Target, the ferredoxin Fdx8 from Sorangium cellulosum: MAYVIAEPCVATCDTACVPVCPVDCIHGPLAADEISRIPEGERKTRLAGLQLYIDPESCICCGACENECPVGAIFDEDELPAEWQRYREINARFFDDRAKERAPEET

Starting antibody Fv, numbered sequentially along each chain: VH: QVQLVQSGAEVKKPGASVKVSCKASGYTSTTNIINWVRQATGQGLEWMGWINPKKGKTGYAQKFQGRVTMTRNTSISTAYMELSSLRSEDTAVYYCARYALHGSILYMAYWGQGTTVTVSS VL: QSVLTQPPSVSAAPGQKVTISCSGSSSNIGKNGVSWYQQLPGTAPKLLIYDNNKPSSGIPDRFSGSKSGTSATLGITGLQTGDEADYYCGTLIKSPGLTGVFGGGTKLTVL

Folding the sequences together gives this model.
Amino acid sequence: MAYVIAEPCVATCDTACVPVCPVDCIHGPLAADEISRIPEGERKTRLAGLQLYIDPESCICCGACENECPVGAIFDEDELPAEWQRYREINARFFDDRAKERAPEET
Amino acid sequence: QVQLVQSGAEVKKPGASVKVSCKASGYTSTTNIINWVRQATGQGLEWMGWINPKKGKTGYAQKFQGRVTMTRNTSISTAYMELSSLRSEDTAVYYCARYALHGSILYMAYWGQGTTVTVSS
Amino acid sequence: QSVLTQPPSVSAAPGQKVTISCSGSSSNIGKNGVSWYQQLPGTAPKLLIYDNNKPSSGIPDRFSGSKSGTSATLGITGLQTGDEADYYCGTLIKSPGLTGVFGGGTKLTVL
């Protein structure tokens, strides 16, 4: 159970939600400060198909992020619209893929 | 004013379970996450886990995984910590502590009075 | 073994200054804020300092905190006999799930 970032975030990536998370569980394919520095005219191209994601394992369900999103992209998973239910797995899978890349096989 | 009032002392035999309650009063706009921390006599503080009482989500310290269960009853603003398969080394004072949230910073601002659990044969 | 290392005891005379250290690693104190707790005999812990150097409500100025790299320090000036207590540092590890961590504690004796 967690908060979920859904479709309105795709190609938007406002990042206002990131600094308010008390457990730092909101991440994206680029660092938040890198995203915020993208020139306005380049954002649609450079962020095409990209969004921010909430790690459902780390989320404590405080709701702080929902209030900060200017495009209303963040939901309690129990209130996620039916048409956006796929975003539960989309958020979770981002962190599963990152875990594989960080597998601790070296000493 | 935030206050956390815990249930009274318990005496248990090895192999039994104990369930400690923590009733919160005084509301704030901050998160209501309750931590459980224990302290054996003459020993340090040991973090056991947390519960979000609004959603029921929990996280447990690995040491207690499989033996600890944290629950709540929202209608009476009470969180519970149940520890099963008790051993003598589980003899301790058990505290609940509530996080405060300032900006994005969590910290254990409010503590219950403690519940002594004694495990002896 | 405590993840955060504190000296087991410190002592000083009334009116003097004492410092209590808390040593951790880059994965805990290095990227997370440090809190300090006072535990008077027979009582619950009380928050003194959070986020390295911010006093909790009602805490006198003679209690201060700092952090440098992976080490944190609680400073107490103008020692009083009522300051005789156990002191704990603590932090939150945020990933892969929220985990609380405490130091082993430091007993302060006021001579």
């Amino acid at each position: 159970m967690a908060y979920v970032i859904a479709e309105p975030c795709v190609a938007t990536c406002d990042t206002a939600c990131v600094p308010v998370c008390p457990v730092d569980c909101i991440h994206g394919p680029l660092a938040a400060d890198e995203i915020s520095r993208i020139p306005e005219g380049e954002r649609k191209t450079r962020l095409a198909g990209l969004q921010l994601y909430i790690d459902p394992e780390s989320c404590i369900c405080c709701g702080a992020c929902e209030n900060e999103c200017p495009v209303g992209a963040i939901f309690d998973e129990d209130e996620l619209p039916a048409e956006w239910q796929r975003y539960r797995e989309i958020n979770a899978r981002f962190f599963d893929d990152r875990a594989k890349e960080r597998a601790p096989e070296e000493t | 004013q935030v206050q956390l009032v815990q249930s009274g002392a318990e005496v248990k035999k090895p192999g039994a379970s104990v369930k400690v309650s923590c009733k919160a009063s005084g509301y704030t706009s901050t998160t209501n996450i309750i931590n459980w921390v224990r302290q054996a006599t003459g020993q340090g503080l040991e973090w056991m886990g947390w519960i979000n009482p609004k959603k029921g989500k929990t996280g447990y310290a690995q040491k207690f995984q499989g033996r600890v269960t944290m629950t709540r009853n929202t209608s009476i603003s009470t969180a519970y910590m149940e520890l099963s398969s008790l051993r003598s080394e589980d003899t301790a004072v058990y505290y609940c502590a509530r996080y405060a949230l300032h900006g994005s910073i969590l910290y254990m601002a409010y503590w219950g009075q403690g519940t002594t659990v004694t495990v002896s044969s | 073994q405590s993840v955060l290392t504190q000296p087991p005891s410190v002592s000083a005379a009334p009116g003097q200054k004492v410092t209590i250290s808390c040593s951790g690693s880059s994965s805990n104190i290095g990227k997370n804020g440090v809190s300090w707790y006072q535990q008077l005999p027979g009582t619950a812990p009380k928050l003194l300092i959070y986020d390295n150097n911010k006093p909790s409500s009602g805490i006198p100025d003679r209690f201060s905190g700092s952090k440098s790299g992976t080490s944190a320090t609680l400073g107490i000036t103008g020692l009083q006999t009522g300051d005789e207590a156990d002191y704990y540092c603590g932090t939150l590890i945020k990933s892969p799930g929220l985990t609380g961590v405490f130091g082993g504690g430091t007993k302060l004796t006021v001579l």

The site consists mostly of loops, around target residues 19–24 and 56–62. Heavy-chain Ile33 and Trp50 rest against target Ile60, while heavy-chain Asn52 and Lys57 hydrogen-bond to the nearby backbone. Binder leucines cover target Pro22 and Val23, and binder lysines pair with target Asp24, Asp76 and Asp78.

All structures are computed, and each effect comes from comparing predicted interfaces, not from measurement. Each mutant is built on and compared with the baseline, the best design so far.

The mutant with heavy-chain p.Trp50Asp and light-chain p.Lys94Arg and p.Pro96Leu is predicted to grip the target far less tightly. The original residues meet target Ile60, Asp24 and Ser58, respectively. A carboxylate would probably suit hydrophobic Ile60 poorly, but the mutant cannot be placed reliably, so its contacts are unknown.

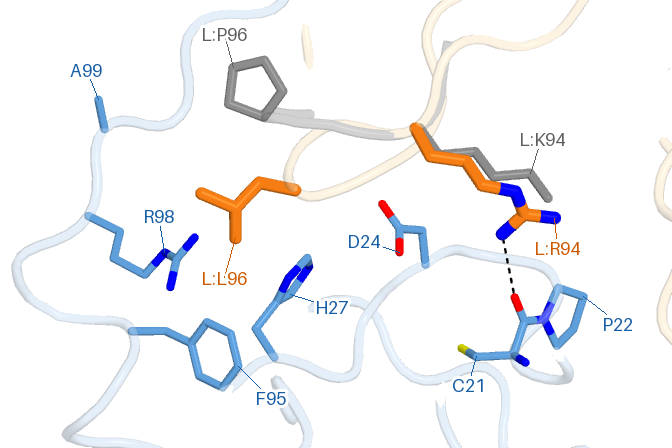
Light-chain p.Lys94Arg and p.Pro96Leu near target Pro22, Asp24 and His27, with the old binder overlaid on the new pose, old side chains gray, new ones orange and target residues blue. These views use one predicted model apiece and draw its polar contacts as dashes; the text follows the consensus of the predictions, so the two can differ.

According to the structural model, combining heavy-chain p.Trp50Met and p.Lys57Asp with light-chain p.Gly97Tyr greatly decreases binding. No dependable pose emerges. In the baseline, heavy-chain Lys57 hydrogen-bonds to the backbone of target Met1, Pro56 and Cys59. Aspartate cannot donate such bonds, which may compound the removal of the aromatic ring from target Ile60.

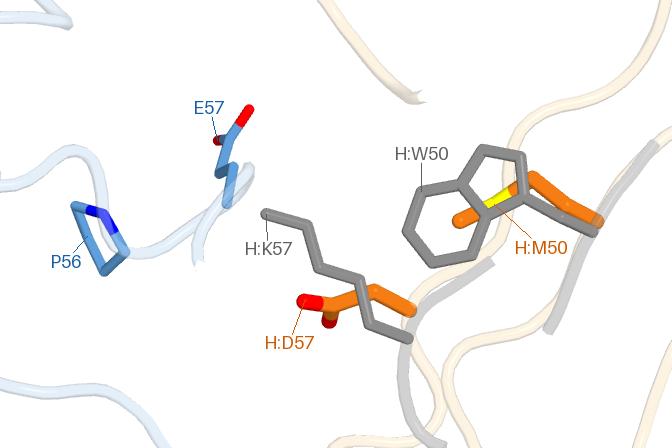
Heavy-chain p.Lys57Asp and p.Trp50Met near target Pro56 and Glu57, with the old binder overlaid on the new pose.

As a result of heavy-chain p.Asn32Leu and p.Ser104Gly with light-chain p.Pro55Arg, predicted affinity is essentially neither gained nor lost. Of the replaced residues, only the serine engages the target, and glycine gives up its hydrogen bond to the Pro19 backbone. Light-chain Pro96 also releases target Ser58, but a new bond from heavy-chain Thr31 to the target Cys62 backbone may compensate.

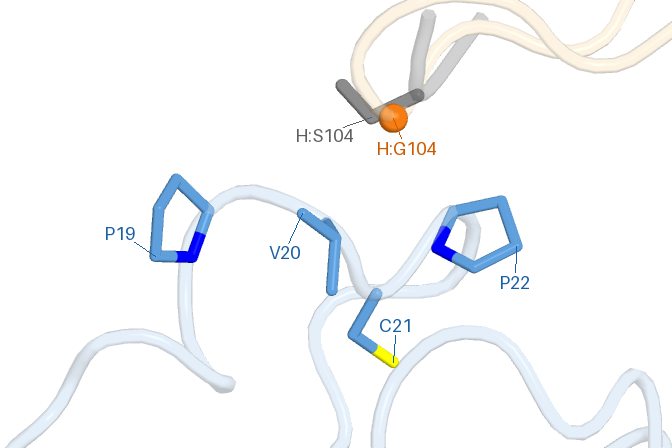
Heavy-chain p.Ser104Gly beside target Pro19, Val20, Cys21 and Pro22.

The sequence containing heavy-chain p.Thr31Phe, p.Lys55His and p.Ser104Gly is predicted to bind more loosely. Heavy-chain Lys55 forms salt bridges with target Asp76 and Asp78, which the shorter, mostly neutral histidine exchanges for a hydrogen bond and packing at Asp76. Weaker charge pairing is a plausible cause, although heavy-chain Lys54 now bridges to Asp76. The phenylalanine finds no lasting contact.

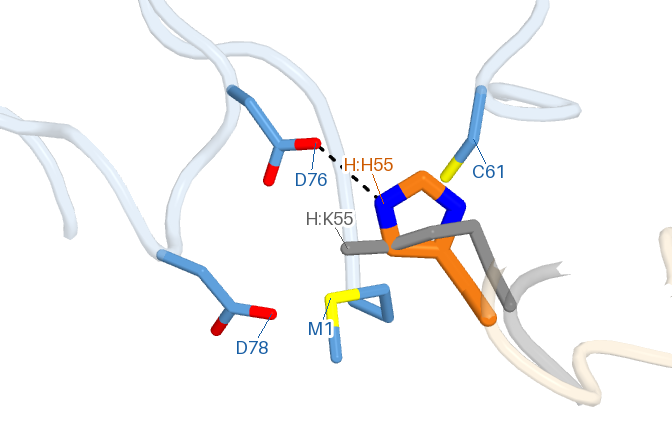
Heavy-chain p.Lys55His with target Met1, Cys61, Asp76 and Asp78.

For heavy-chain p.Asn52Trp and p.Leu106Ile with light-chain p.Lys94Trp, computed binding is much lower. Bulky rings replace an amide bonded to the backbone of target Ile60 and Cys61 and an amine paired with target Asp24. Losing these polar links may matter, but the pose is too uncertain to show what takes their place.

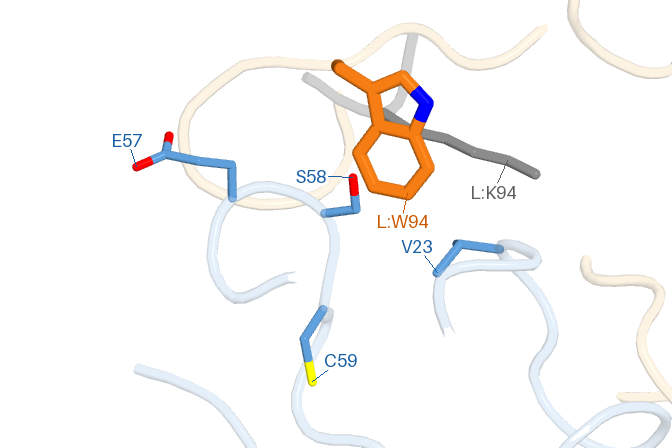
Light-chain p.Lys94Trp near target Val23, Glu57, Ser58 and Cys59, with the old binder overlaid on the new pose.

The form carrying heavy-chain p.Asn32Leu and p.Ser104Gly with light-chain p.Ser95Tyr is expected to grip the target more tightly, and it becomes the baseline. Where light-chain Ser95 has no stable contact, tyrosine lies against target Asp24, Cys25, His27, Asp55 and Ser58 and hydrogen-bonds to Asp55. Heavy-chain Leu101 also reaches target Cys62, while light-chain Lys94 loses its salt bridge to target Asp24. The same heavy-chain pair gives no gain alongside light-chain p.Pro55Arg, which suggests that the tyrosine contributes here, perhaps by spanning neighboring target loops.

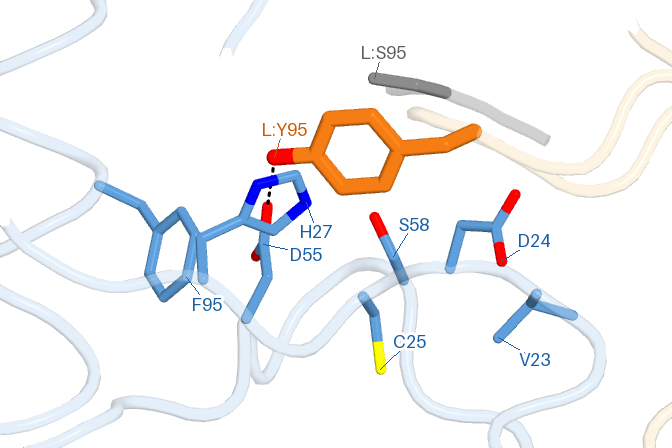
Light-chain p.Ser95Tyr with target Asp24, Cys25, His27, Asp55 and Ser58.

In the model, heavy-chain p.Thr31Met with p.Ala109Asp slightly increases binding, and both are carried forward. Threonine only grazes target Cys62, whereas the longer, nonpolar methionine settles against it. That may explain the small gain, although an indirect effect of the aspartate, which has no regular target partner, is possible.

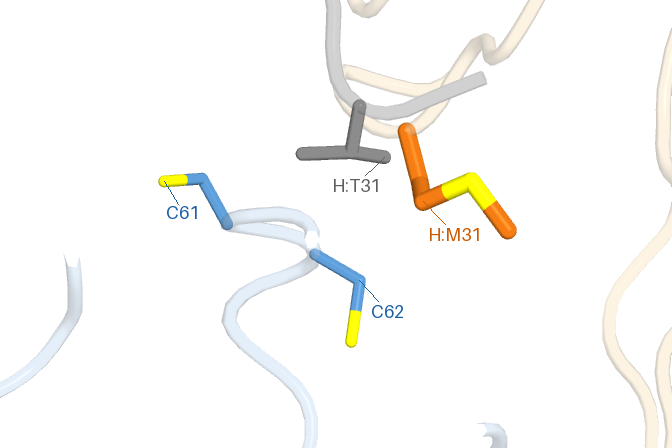
Heavy-chain p.Thr31Met beside target Cys61 and Cys62.

With heavy-chain p.Trp50Ile and p.Gly104Leu plus light-chain p.Lys94Glu, much of the predicted affinity is lost. The model gives no trustworthy placement, so any explanation rests on the baseline contacts. Glutamate could repel target Asp24, isoleucine offers target Ile60 less surface than tryptophan, and leucine could crowd target residues 19–22.

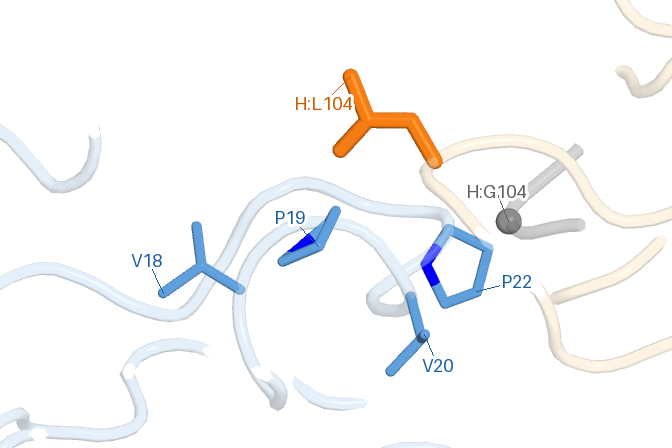
Heavy-chain p.Gly104Leu near target Val18, Pro19, Val20 and Pro22.

The sequence with heavy-chain p.Thr30Ser, p.Pro53Val and p.His102Thr binds more tightly in the prediction and becomes the baseline. None of these positions consistently touches the target before or after, so contacts do not explain the gain. Each adjoins a contacting residue, which makes an effect on loop shape conceivable.

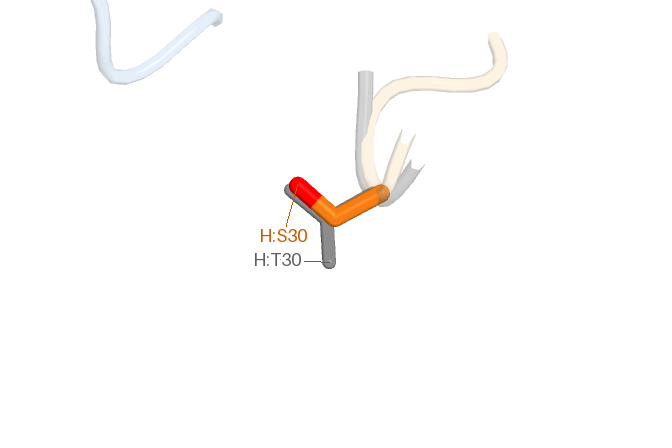
Heavy-chain p.Thr30Ser, with no target residue near enough to draw.

For heavy-chain p.Tyr99Phe with light-chain p.Gly33Ala and p.Gly97Arg, modelled binding is about steady, and the baseline stays. All three positions lack persistent target contacts in either form. Elsewhere, light-chain Lys94 recovers its salt bridge to target Asp24, while heavy-chain Lys55 and Lys57 stop packing against target Met1, shifts that may cancel.

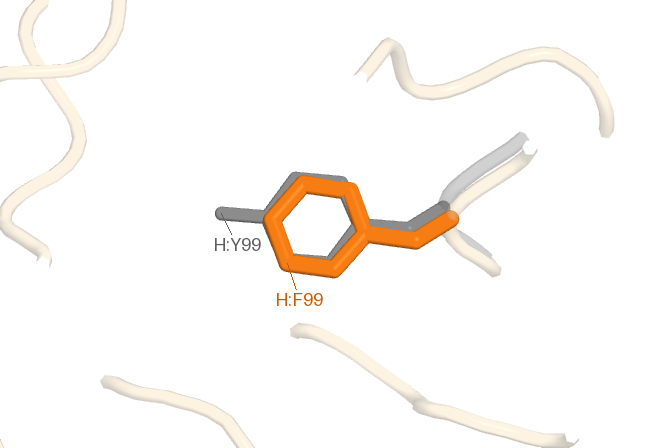
Heavy-chain p.Tyr99Phe, with no target residue within drawing range.

The light-chain p.Ile93Val and p.Tyr95Leu form is predicted to grip the target about as tightly, and it is not carried forward. Leucine keeps none of the tyrosine's contacts, and light-chain Pro96 loses its bond to target Ser58. The salt bridge from light-chain Lys94 to target Asp24 returns, however, and may offset this. Despite its broad footprint, the tyrosine appears replaceable in this setting.

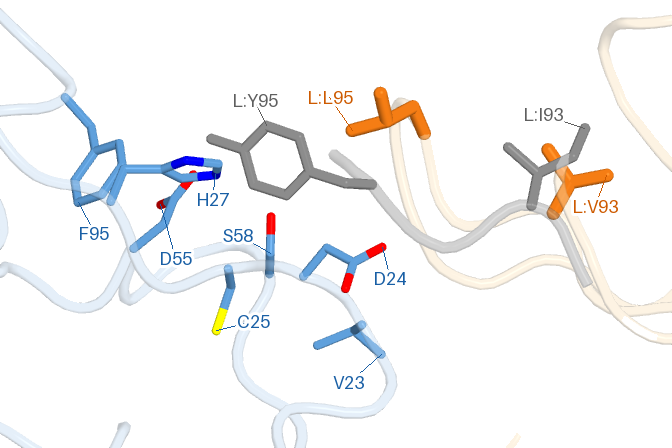
Light-chain p.Tyr95Leu and p.Ile93Val with target Asp24, His27, Asp55 and Ser58.

According to the model, heavy-chain p.Lys57Met and p.Leu101Met with light-chain p.Leu98Met sharply decrease binding. Both methionines replacing leucine keep their target partners. Heavy-chain Met57 lies against target Met1, Ile60 and Cys61 but cannot reproduce the lysine's bonds to the target backbone. This seems the likeliest cause, especially as nearby links also break, from heavy-chain Asn52 to target Cys61 and from heavy-chain Lys55 to target Asp78.

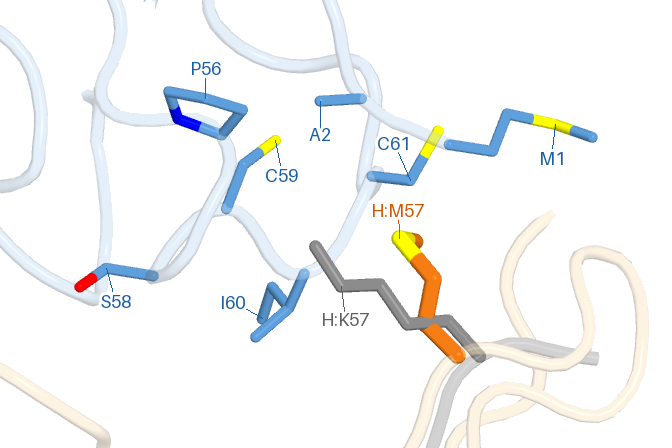
Heavy-chain p.Lys57Met with target Met1, Pro56, Cys59, Ile60 and Cys61.

As a result of heavy-chain p.Trp50Phe and p.Leu101Ser, predicted affinity falls. Phenylalanine still meets target Ile60, but the small, polar serine only brushes target Pro22, where leucine covers both Pro22 and Cys62. Reduced hydrophobic burial probably contributes, and the smaller ring may share the blame. A new salt bridge from light-chain Lys31 to target Glu106 does not make up the difference.

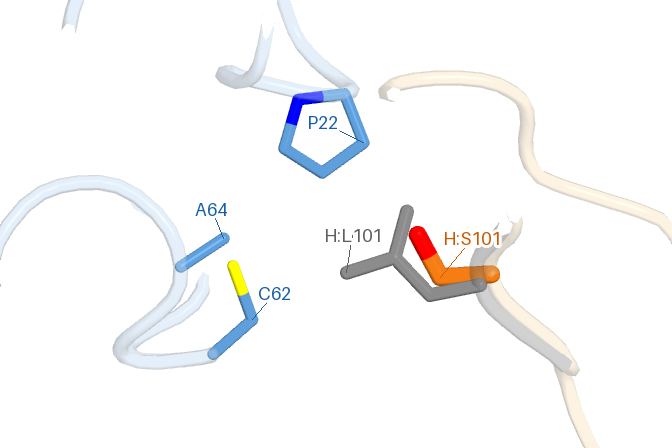
Heavy-chain p.Leu101Ser with target Pro22, Cys62 and Ala64.

The sequence containing heavy-chain p.Ser30Thr and p.Ala100Gln with light-chain p.Tyr95Ser is expected to bind slightly more loosely. Neither heavy-chain position engages the target, while serine gives up the tyrosine's packing and its bond to target Asp55. Light-chain Lys94 again pairs with target Asp24, which may keep the loss small.

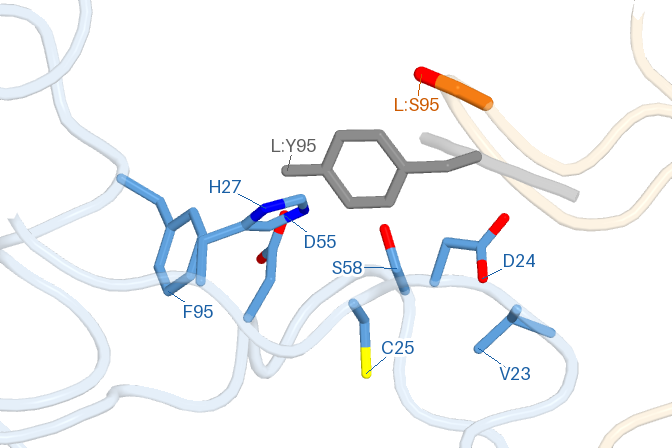
Light-chain p.Tyr95Ser with target Asp24, Cys25, His27, Asp55 and Ser58.

For heavy-chain p.Trp50Gln and p.Gly56Met with light-chain p.Ile93Asn, predicted binding is far lower. The polar glutamine loses the tryptophan's hold on target Ile60, and heavy-chain Met31 and Asn52 lose their links to target Cys62 and Cys61, respectively. Light-chain Asn93 and Ser27 now reach Glu106 and Thr107 at the target's C-terminus, apparently a poor exchange for the central contacts.

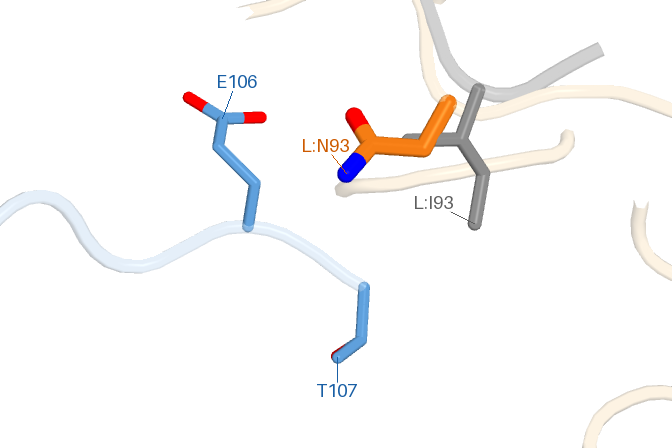
Light-chain p.Ile93Asn beside target Glu106 and Thr107.

The heavy-chain p.Asn52Val, p.Leu101Trp and p.Gly104Phe mutant grips the target far less tightly in the model. Valine's side chain cannot make the asparagine's bonds to the backbone of target Ile60 and Cys61. The new tryptophan meets target Pro22 and Ile60, and the phenylalanine meets target Val20 and Ala64, but heavy-chain Trp50 comes off Ile60. The added bulk may be displacing existing packing.

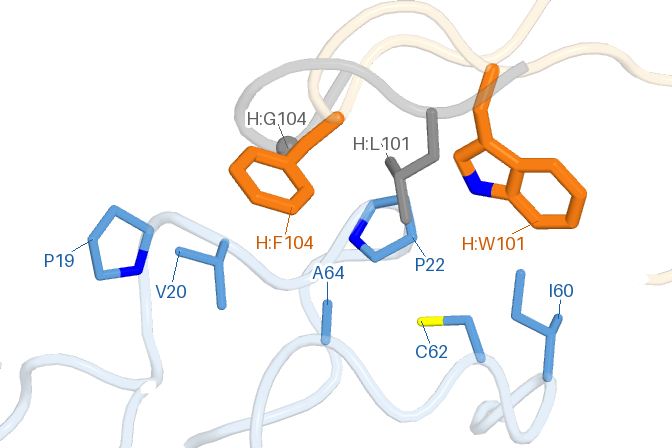
Heavy-chain p.Leu101Trp and p.Gly104Phe with target Val20, Pro22, Ile60, Cys62 and Ala64.

The best design overall carries heavy-chain p.Thr30Ser, p.Thr31Met, p.Asn32Leu, p.Pro53Val, p.His102Thr, p.Ser104Gly and p.Ala109Asp, together with light-chain p.Ser95Tyr. Its interface is confidently modelled, and its predicted binding is far better than that of the starting design.

Final sequence: VH: QVQLVQSGAEVKKPGASVKVSCKASGYTSSMLIINWVRQATGQGLEWMGWINVKKGKTGYAQKFQGRVTMTRNTSISTAYMELSSLRSEDTAVYYCARYALTGGILYMDYWGQGTTVTVSS VL: QSVLTQPPSVSAAPGQKVTISCSGSSSNIGKNGVSWYQQLPGTAPKLLIYDNNKPSSGIPDRFSGSKSGTSATLGITGLQTGDEADYYCGTLIKYPGLTGVFGGGTKLTVL

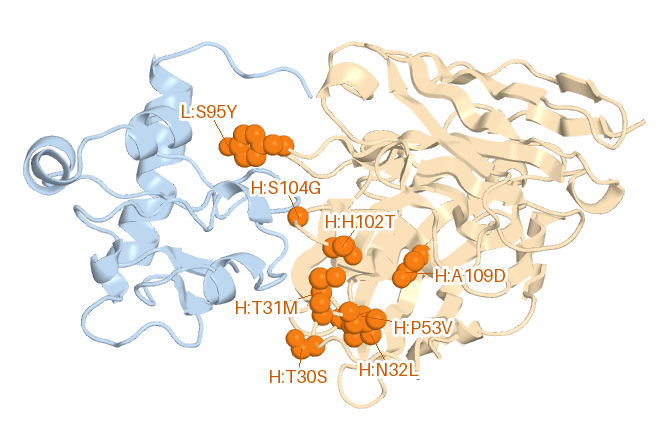
The whole final complex, with the target pale blue, the binder pale orange and side chains that differ from the start as orange spheres.

The predictions favor hydrophobic cover over target Ile60, Pro22, Val23 and Cys62. It comes from tryptophan at heavy-chain 50, supported by heavy-chain Ile33, Leu101 and Leu106 and light-chain Leu98, with perhaps a little help from heavy-chain Met31. Beside this patch, they favor hydrogen-bond donors for the target backbone at heavy-chain Asn52 and Lys57, and a positive charge at heavy-chain 55 facing target Asp76 and Asp78. Light-chain Tyr95 suits the surface around target His27 and Asp55, but it seems to trade against the salt bridge from light-chain Lys94 to target Asp24 and is not essential.

Because the substitutions come in groups, what to avoid at any one position is an inference. The predictions disfavor mutants that replace heavy-chain Trp50, remove the donors or charge at heavy-chain 52, 55 and 57, or replace heavy-chain Leu101 or light-chain Lys94. They also favor keeping heavy-chain 104 small, and they do not reward contacts with the target's C-terminal tail that come at the expense of the central patch.